# A phenylalanine on a helix: fitting nanobody side chains to a DUF1492 protein

A phenylalanine presented on a helix gives this target its most distinctive foothold: a flat, greasy ring in a neighborhood rich in charged side chains. The target is a DUF1492 domain-containing protein from Oscillospiraceae, and the sequence below may be one domain of it. The binder is a nanobody, a single antibody domain that makes contact mainly through three loops, CDR1, CDR2 and CDR3.

Target sequence: MTEENRAKVRWLSRYQRLGQRVDERFEELAAWRSRATRMGPRLTDGPRALREGSRIEEAVERIIDIEGEIAREIDEMAAARGEIRAAVAGVEDDTLALLLEKRYLAAKTWEEIAGEMGYSTMQVWRLHQKGLGSLPRGAERGFE

Starting nanobody: EVQLVESGGGLVQAGGSLRLSCVASGINLKDSLNAWYRQPPGNERDWVATIYRSNQLYADSVKGRFTVSRDNAKNTLYLQMNSLEPEDTATYYCWDLKSNIWGQGTLVTVSS

A model of the two together, with the target as the first chain:
């Protein structure tokens, strides 16, 4: 695979990577919420006492930070999905466009794509390379 | 053919409750990320709550009062709104990430 095509694959994979990060953030959030709940009976009046190195204050700060990160990453996911869909829609060959959609928007494995489209694994690999070459210029920012 | 249709809005007294529904057709909400937004009169659309798999996230202004849920068998997103305040008056929209489709909205009016 060429360096240009590797860069296109990284760009096309953004939606999936952001989804994985969101999954990880939700797992981290659940862990911190669980820690904060176990500290709950000891929460007292007076935020000063809690701020003096309290692990409860650390947990609350982490929860707030993670919630903010999730909100921002969801916006990034929506934007990335729209950009990838537009780039794939610009591919004139319907077969190549369908392959890219299955891979990068529907997150299908190469084996699933081969079975659904009626191709061998080698044919799918060849069509993938052609599909990457057919992407409109300026759709992937890594090439500008 | 992909549609999200909100319902359950209406006029309610402060302190009251409403349950909003968002029925999806042409798309399966399972494994998608869904959210509720609201647009108060004369203001921009604000995020309210998100559900993704078994995880929920809420805006600070609604934490503890609102609950988002999803029934995958009915392909329906819900927003349970309790302890409503006049500041909750808005048109409420559901949204689906995978399709990037919005519903047409359902109006909630909270009177003092």
């Amino acid at each position: 695979m060429t360096e240009e095509n590797r860069a296109k694959v990284r760009w096309l994979s953004r939606y999936q990577r952001l989804g994985q990060r969101v999954d990880e953030r939700f797992e981290e959030l659940a862990a911190w919420r669980s820690r904060a709940t176990r500290m709950g009976p000891r929460l007292t009046d007076g935020p000063r006492a809690l701020r003096e190195g309290s692990r409860i204050e650390e947990a609350v700060e982490r929860i707030i930070d993670i919630e903010g990160e999730i909100a921002r990453e969801i916006d990034e996911m929506a934007a990335a999905r729209g950009e990838i869909r537009a780039a794939v829609a610009g591919v004139e060959d319907d077969t190549l466009a369908l392959l890219l959609e299955k891979r990068y928007l529907a997150a299908k494995t190469w084996e699933e794509i081969a079975g659904e489209m009626g191709y061998s694994t080698m044919q799918v690999w060849r069509l993938h390379q052609k599909g990457l070459g057919s992407l409109p210029r300026g759709a992937e920012r890594g090439f500008e | 053919e992909v549609q999200l249709v909100e319902s359950g809005g209406g006029l309610v007294q402060a302190g009251g409750s409403l349950r909003l529904s968002c029925v999806a057709s042409g798309i399966n909400l399972k494994d998608s990320l869904n959210a509720w937004y609201r647009q108060p009169p004369g203001n921009e659309r604000d995020w309210v709550a998100t559900i993704y798999r078994s995880n929920q996230l809420y805006a600070d202004s609604v934490k503890g009062r609102f609950t988002v849920s999803r029934d995958n068998a009915k392909n329906t997103l819900y927003l349970q709104m309790n302890s409503l305040e006049p500041e909750d008056t808005a048109t409420y929209y559901c949204w689906d990430l995978k399709s990037n489709i919005w519903g047409q909205g359902t109006l909630v009016t909270v009177s003092s």

Residues are numbered sequentially along each chain, not by an antibody scheme. All structures and all effects on binding described here were calculated; none was measured in a laboratory.

## The helical face

The phenylalanine is the target's Phe26. In the starting model, the binder's CDR2 residues Tyr52, Asn55 and Leu57 all touched it. The site also offered acids (Asp23 and Glu67), bases (Arg33, Arg81 and Arg85) and a hydrophobic stretch that included Ile70, Ile74, Met77 and Ala78.

Each mutant below was compared with the parent, the best design up to that point. A mutant with better predicted binding became the new parent; otherwise the parent was kept.

## CDR3 and CDR2 on the hydrophobic surface

L97V shortened a leucine in the binder's CDR3 to valine. Predicted binding was reduced. In the parent, Leu97 nestled against the target's Tyr15, Met77 and Ala78. The model did not settle on a reliable placement for Val97, so its contacts cannot be read. A likely reason is size: valine is smaller and offers less greasy surface to those three residues.

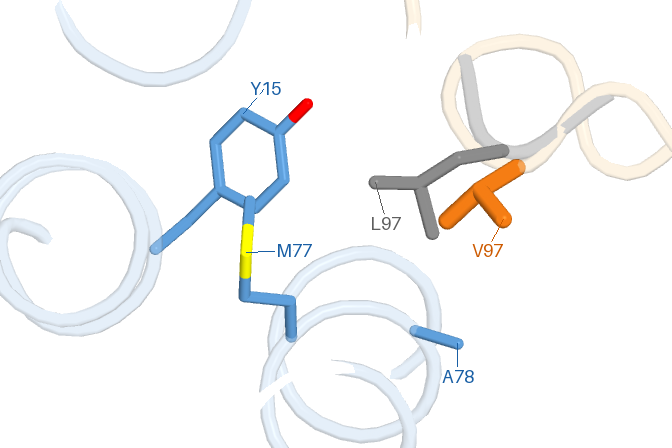
L97V laid onto the parent's pose, with the old side chain in gray, the new one in orange and the target's Tyr15, Met77 and Ala78 in blue. Each close-up shows one of several predicted models, with close polar atoms joined by dashes; the text counts only contacts that most of the models share.

L57K replaced a CDR2 leucine with lysine. This substitution was expected to hurt binding. Leu57 had touched the target's Phe26, Glu67 and Ile70, whereas Lys57 had no dependable modelled position. Glu67 might seem to invite a positive charge, but lysine probably suited the hydrophobic neighbors, Phe26 and Ile70, poorly.

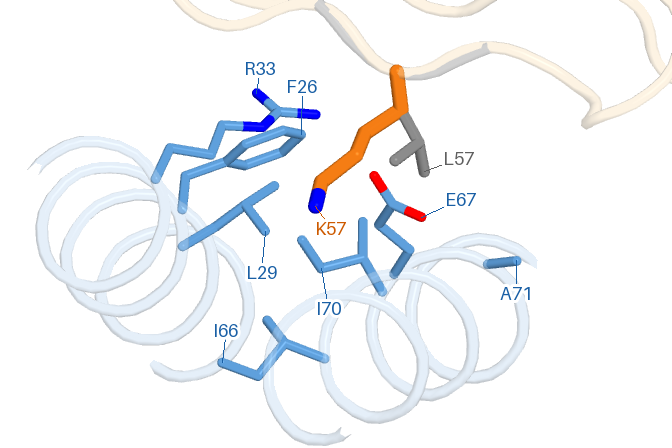
L57K laid onto the parent's pose, near the target's Phe26, Arg33, Glu67 and Ile70.

Y52L exchanged a CDR2 tyrosine for leucine. Predicted binding was reduced again. Tyr52 had rested against the target's Val22, Asp23 and Phe26 and had also formed a hydrogen bond with Asp23. Leu52 could not be placed with confidence. Leucine is greasy but has no polar group in its side chain, so losing the hydrogen bond to Asp23 is a plausible cause.

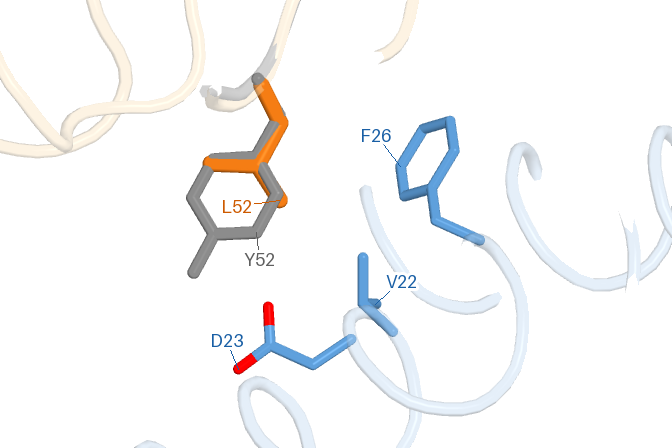
Y52L laid onto the parent's pose, beside the target's Val22, Asp23 and Phe26.

## The arginines beside CDR3

S99E put a glutamate in place of a CDR3 serine. Predicted binding was greatly improved, and the mutant became the new parent. Ser99 had made no steady contact with the target, while Glu99 formed a salt bridge with the target's Arg85. The attraction between opposite charges is the likely source of the gain, since a small neutral serine had left that arginine without a charged partner at this position.

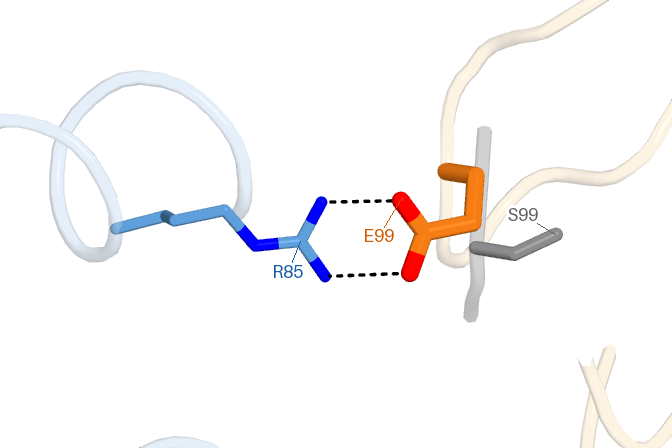
S99E, with the target's Arg85.

K98F turned the neighboring CDR3 lysine into phenylalanine. The substitution was expected to hurt binding. Yet the local contacts looked the same before and after: the backbone at position 98 kept its hydrogen bonds to the target's Arg81 and Arg85, and the side chain still lay against Arg81. Elsewhere, the binder's Lys63 no longer sat close to the target's Arg33, which should have eased a repulsion if it did anything. The contacts do not explain this result, and the parent kept Lys98.

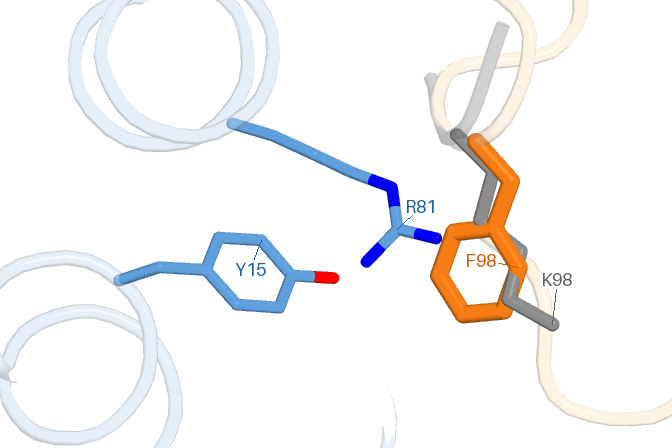
K98F, near the target's Tyr15 and Arg81.

## Three loops on the helices

L33N/Y52W/N55D/L57A changed one CDR1 residue and three CDR2 residues at once. Predicted binding was greatly reduced. In the parent, Leu33 had met the target's Ile74, Tyr52 had met Val22 and Phe26, Asn55 had met Phe26, and Leu57 had met Glu67 and Ile70. None of the four replacements had a trustworthy position. Asparagine at 33 and alanine at 57 both offer less hydrophobic surface, which may have contributed, but the effects of the four substitutions cannot be separated.

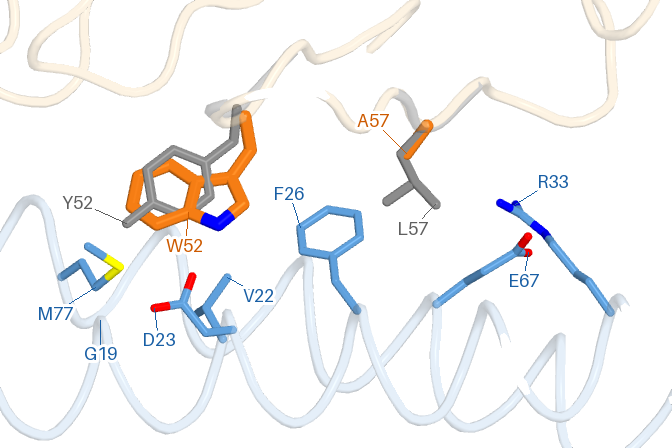
Y52W and L57A laid onto the parent's pose, with target residues including Val22, Asp23, Phe26 and Glu67.

L97Y enlarged the CDR3 leucine to tyrosine. Predicted binding was greatly reduced. Leu97 still touched the target's Tyr15, Met77 and Ala78 in the parent, and no reliable contacts could be assigned to Tyr97. Tyrosine is both bulkier than leucine and more polar, so it was probably a poor match for the space leucine had filled.

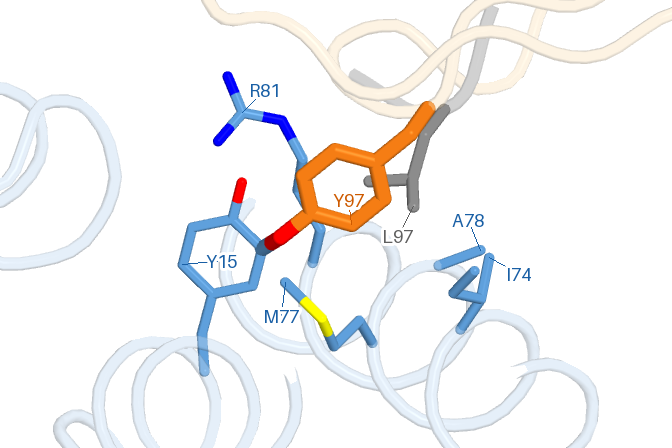
L97Y, near the target's Tyr15, Ile74, Met77, Ala78 and Arg81.

L33M/R53N/L57Y/L97I altered all three loops. Predicted binding was reduced. Several contacts survived or grew: Met33 reached the target's Met77 as well as Ile74, and Ile97 kept all three of leucine's partners. Tyr57 touched Phe26 and Ile70 but no longer Glu67. The clearest loss was at position 53, where Arg53 had formed a salt bridge with the target's Asp23 and the neutral Asn53 only grazed it. That lost charge pair is a reasonable suspect, though the four substitutions were never tested apart here.

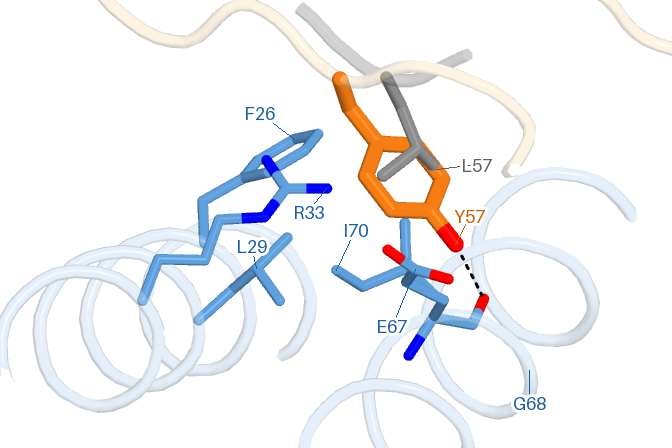
L57Y, surrounded by the target's Phe26, Leu29, Arg33, Glu67, Gly68 and Ile70.

## CDR1 at Ile74, CDR2 at Arg33 and Glu67

L33I swapped the CDR1 leucine for isoleucine, a side chain with the same atoms branched differently. Predicted binding was improved, and Ile33 was carried into the new parent. Leu33 had touched only the target's Ile74, while Ile33 touched Met77 too. The binder's Tyr52 also regained its contact and hydrogen bond with the target's Asp23, and Lys63 moved out of the range of Arg33. The added hydrophobic contact with Met77 may account for part of the gain.

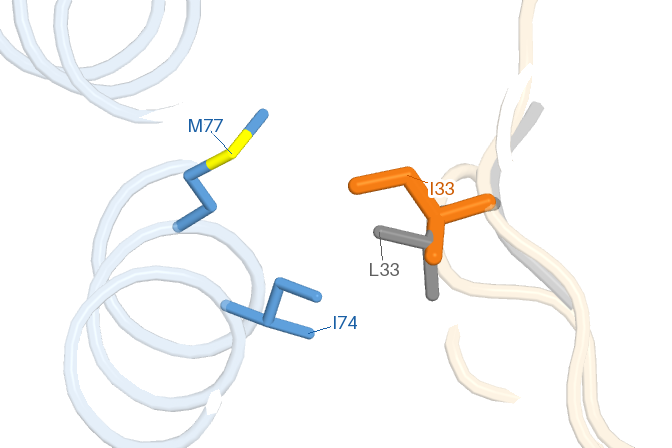
L33I, with the target's Ile74 and Met77.

Q56A cut a CDR2 glutamine back to alanine. Predicted binding was essentially unchanged, and the parent was kept. Gln56 had made only marginal contact with the target's Arg33; Ala56 lay at the edge of both Arg33 and Phe26. With so little contact from this side chain in either version, there was probably little to lose.

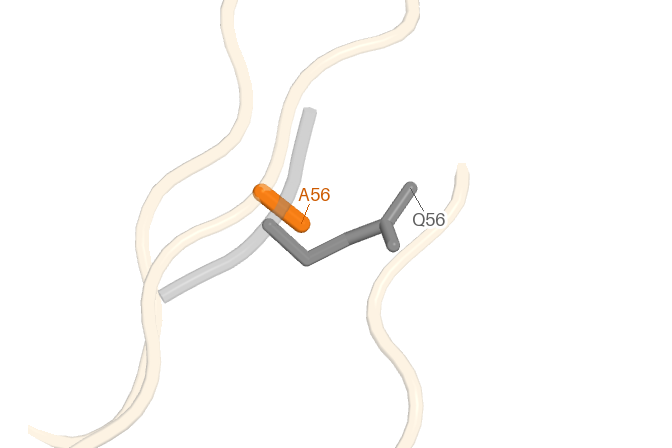
Q56A, where no target residue is close enough to be drawn.

L57R placed an arginine at the CDR2 position that had held leucine. Predicted binding was greatly reduced. Leu57 had contacted the target's Phe26, Glu67 and Ile70, and the model gave Arg57 no dependable placement. As with lysine, the nearby acid Glu67 did not rescue the positive charge, which probably sat badly among greasy neighbors.

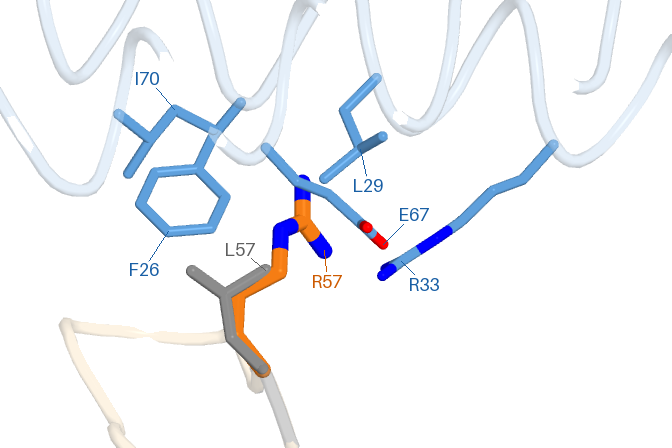
L57R laid onto the parent's pose, near the target's Phe26, Leu29, Arg33, Glu67 and Ile70.

## Asp23, Arg81 and Arg85

Y52E/L57F/K98R/E99R rewrote two positions in CDR2 and two in CDR3. The combination was expected to hurt binding badly. The parent's Tyr52 had formed a hydrogen bond with the target's Asp23, and its Glu99 had formed a salt bridge with Arg85. None of the new side chains could be positioned with confidence. Glu52 would bring a negative charge toward Asp23, and Arg99 a positive one toward Arg85, so repulsion is a likely contributor. How much L57F or K98R added is unknown.

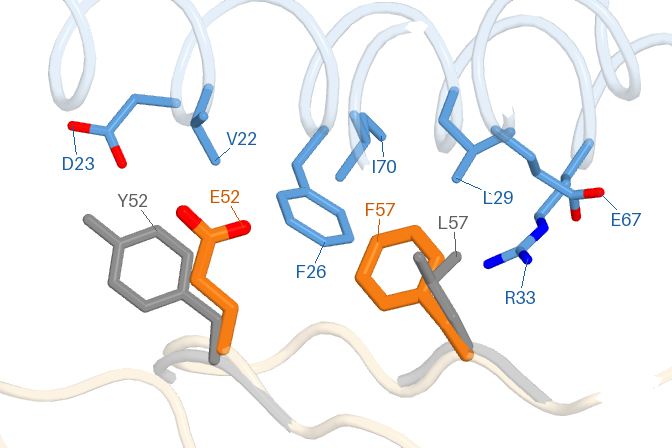
Y52E and L57F laid onto the parent's pose, with target residues including Asp23, Phe26, Glu67 and Ile70.

I33L/R53I/K98R/E99D restored leucine in CDR1 and changed three more loop residues. Predicted binding was greatly reduced. Before the change, Ile33 had touched the target's Ile74 and Met77, Arg53 had paired with Asp23, and Glu99 had paired with Arg85. Afterwards, no contact at the four positions could be read reliably. Isoleucine at 53 has no charge to offer Asp23, which may be one cause. Aspartate at 99 kept the negative charge on a shorter side chain, but its own effect is hidden within the group.

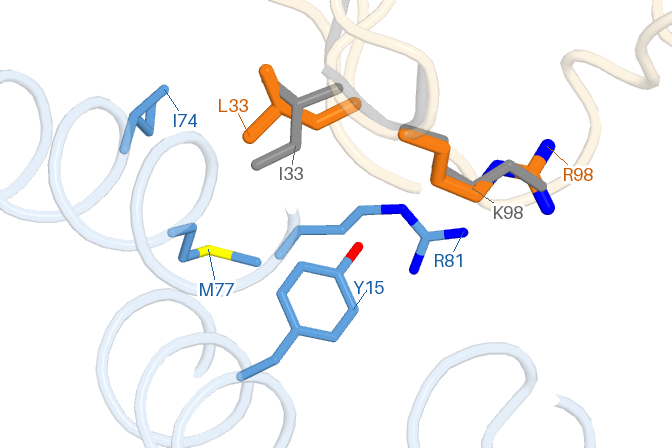
I33L and K98R, near the target's Tyr15, Ile74, Met77 and Arg81.

K98F was then tested in the parent that carried Ile33. Predicted binding was reduced. Phe98 still lay against the target's Arg81, and its backbone still formed a hydrogen bond with Arg85, but the one to Arg81 was gone. That loss is not a sufficient explanation, because the same substitution had scored poorly earlier with both bonds intact. The parent kept its lysine.

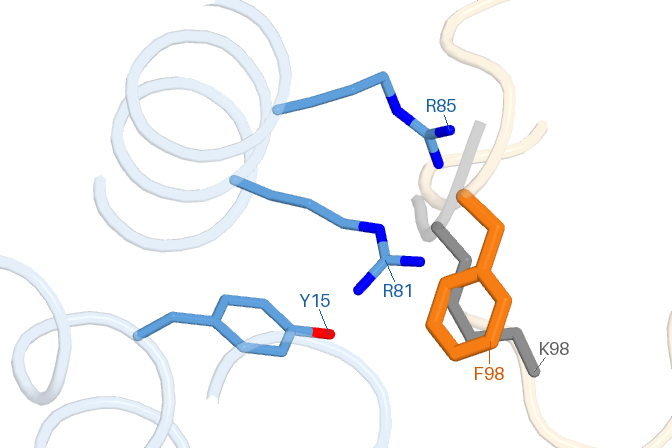
K98F in the Ile33 parent, with the target's Tyr15, Arg81 and Arg85.

## Phe26, Glu67 and Ile70 beneath CDR2

N55I replaced a CDR2 asparagine with isoleucine. Predicted binding was greatly reduced. Asn55 had touched the target's Phe26, and a greasier side chain might have seemed a natural partner for that ring. However, Ile55 had no reliable modelled position, and the contacts give no clear reason for so large a drop.

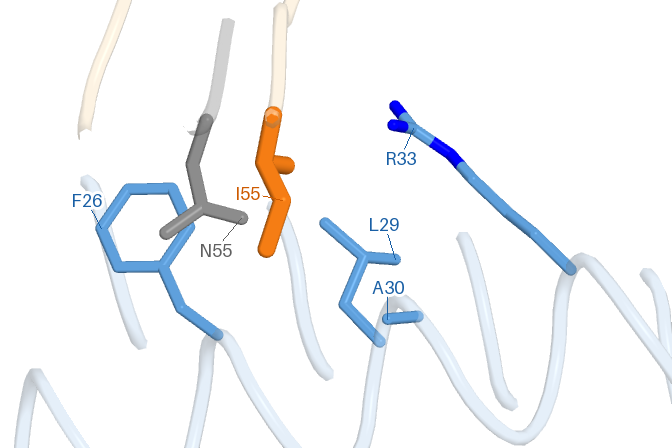
N55I, near the target's Phe26, Leu29, Ala30 and Arg33.

L57H introduced a histidine at the same CDR2 position as the lysine and arginine mutants. Predicted binding was greatly reduced. His57 kept contact with the target's Phe26 and Glu67 and gained a hydrogen bond to Arg33, but lost Ile70. Elsewhere, the binder's Trp95 let go of Ala78, and Lys63 came close to Arg33, a pairing of like charges. The new hydrogen bond evidently did not compensate, probably because a polar ring replaced a purely hydrophobic side chain.

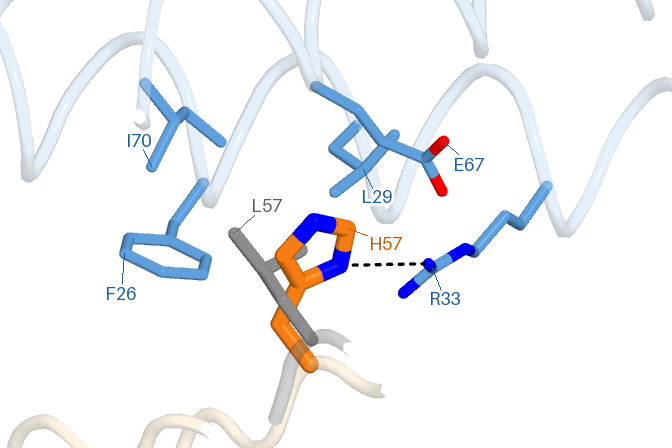
L57H, with the target's Phe26, Leu29, Arg33, Glu67 and Ile70.

S32D/N34T/L57I/K98F combined two CDR1 changes with one each in CDR2 and CDR3. Predicted binding was improved, and all four substitutions were carried forward. Neither Asp32 nor Thr34 made steady contact with the target, just like the residues they replaced. Ile57 kept leucine's contacts with Phe26, Glu67 and Ile70, and Phe98 kept the earlier contacts with Arg81 and Arg85. The gains lay elsewhere in the binder: Tyr37 formed a hydrogen bond with the target's Asp75, Trp47 reached Ala71, and the backbone of Gln56 formed a hydrogen bond with Arg33. Tyr52 gave up its packing against Val22 and Asp23. Because K98F alone had been expected to hurt this same parent, its value here, if any, seems to depend on its companions. No single substitution can be credited.

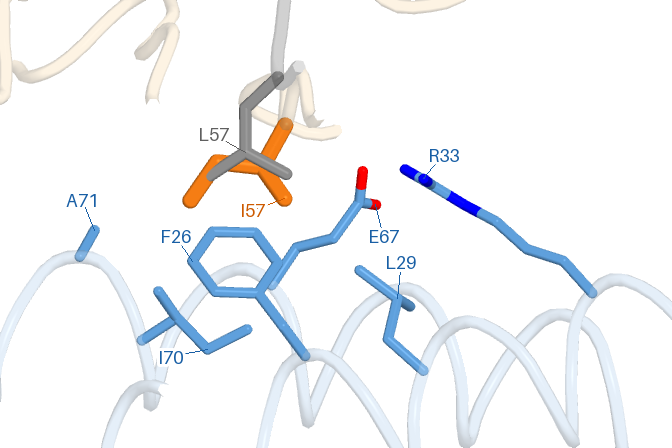
L57I, beside the target's Phe26, Leu29, Arg33, Glu67, Ile70 and Ala71.

## The resulting design

The best design overall was this S32D/N34T/L57I/K98F mutant, which also carried S99E and L33I. Its predicted binding was far better than that of the starting nanobody.

Final nanobody: EVQLVESGGGLVQAGGSLRLSCVASGINLKDDITAWYRQPPGNERDWVATIYRSNQIYADSVKGRFTVSRDNAKNTLYLQMNSLEPEDTATYYCWDLFENIWGQGTLVTVSS

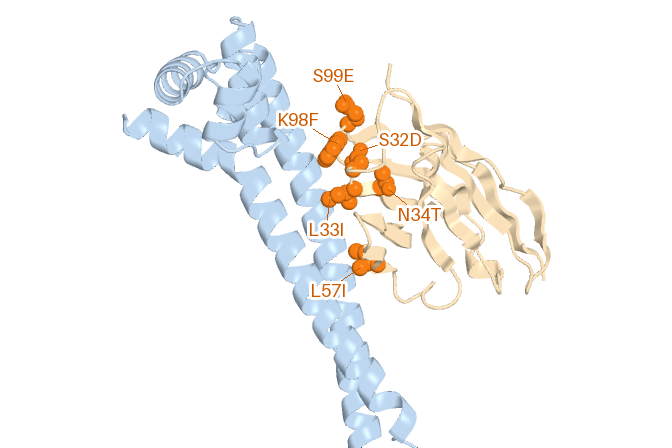
The whole final complex, with the target in pale blue, the binder in pale orange and the side chains that differ from the start as orange spheres.

## What this target wants from a binder

The predictions favor a hydrophobic core flanked by well-matched charges. At binder position 57, facing Phe26, Glu67 and Ile70, they favor a branched aliphatic side chain. Leucine served well, and isoleucine appeared in the best design, though only alongside other changes. Lysine, arginine and histidine were each predicted to be worse on their own. Alanine, tyrosine and phenylalanine appeared only in losing combinations, so the case against them is weaker.

At position 97, leucine is the favored fit for Tyr15, Met77 and Ala78: valine and tyrosine were both expected to hurt, and isoleucine was tested only within a losing group. At position 33, isoleucine is favored over leucine for meeting Ile74 and Met77.

For charge, the clearest preference is glutamate at position 99, opposite Arg85. Arginine and aspartate there were seen only in losing groups. Arginine at 53 could pair with Asp23 in earlier models, but that contact is not among the confident ones in the final complex, so its importance is less certain. Tyrosine at 52 is favored for combining an aromatic ring near Phe26 with a hydrogen bond to Asp23.

Asparagine at 55 is best left alone, even though the reason is unclear. Position 56 seems tolerant of a smaller side chain, at least in the parent where it was tested. Position 98 calls for the most care: phenylalanine was predicted to hurt twice alone, yet it belongs to the best combination. What the predictions advise avoiding is a charged or polar side chain at 57, a poorly sized one at 97, and a charge facing its own kind near Asp23 or Arg85.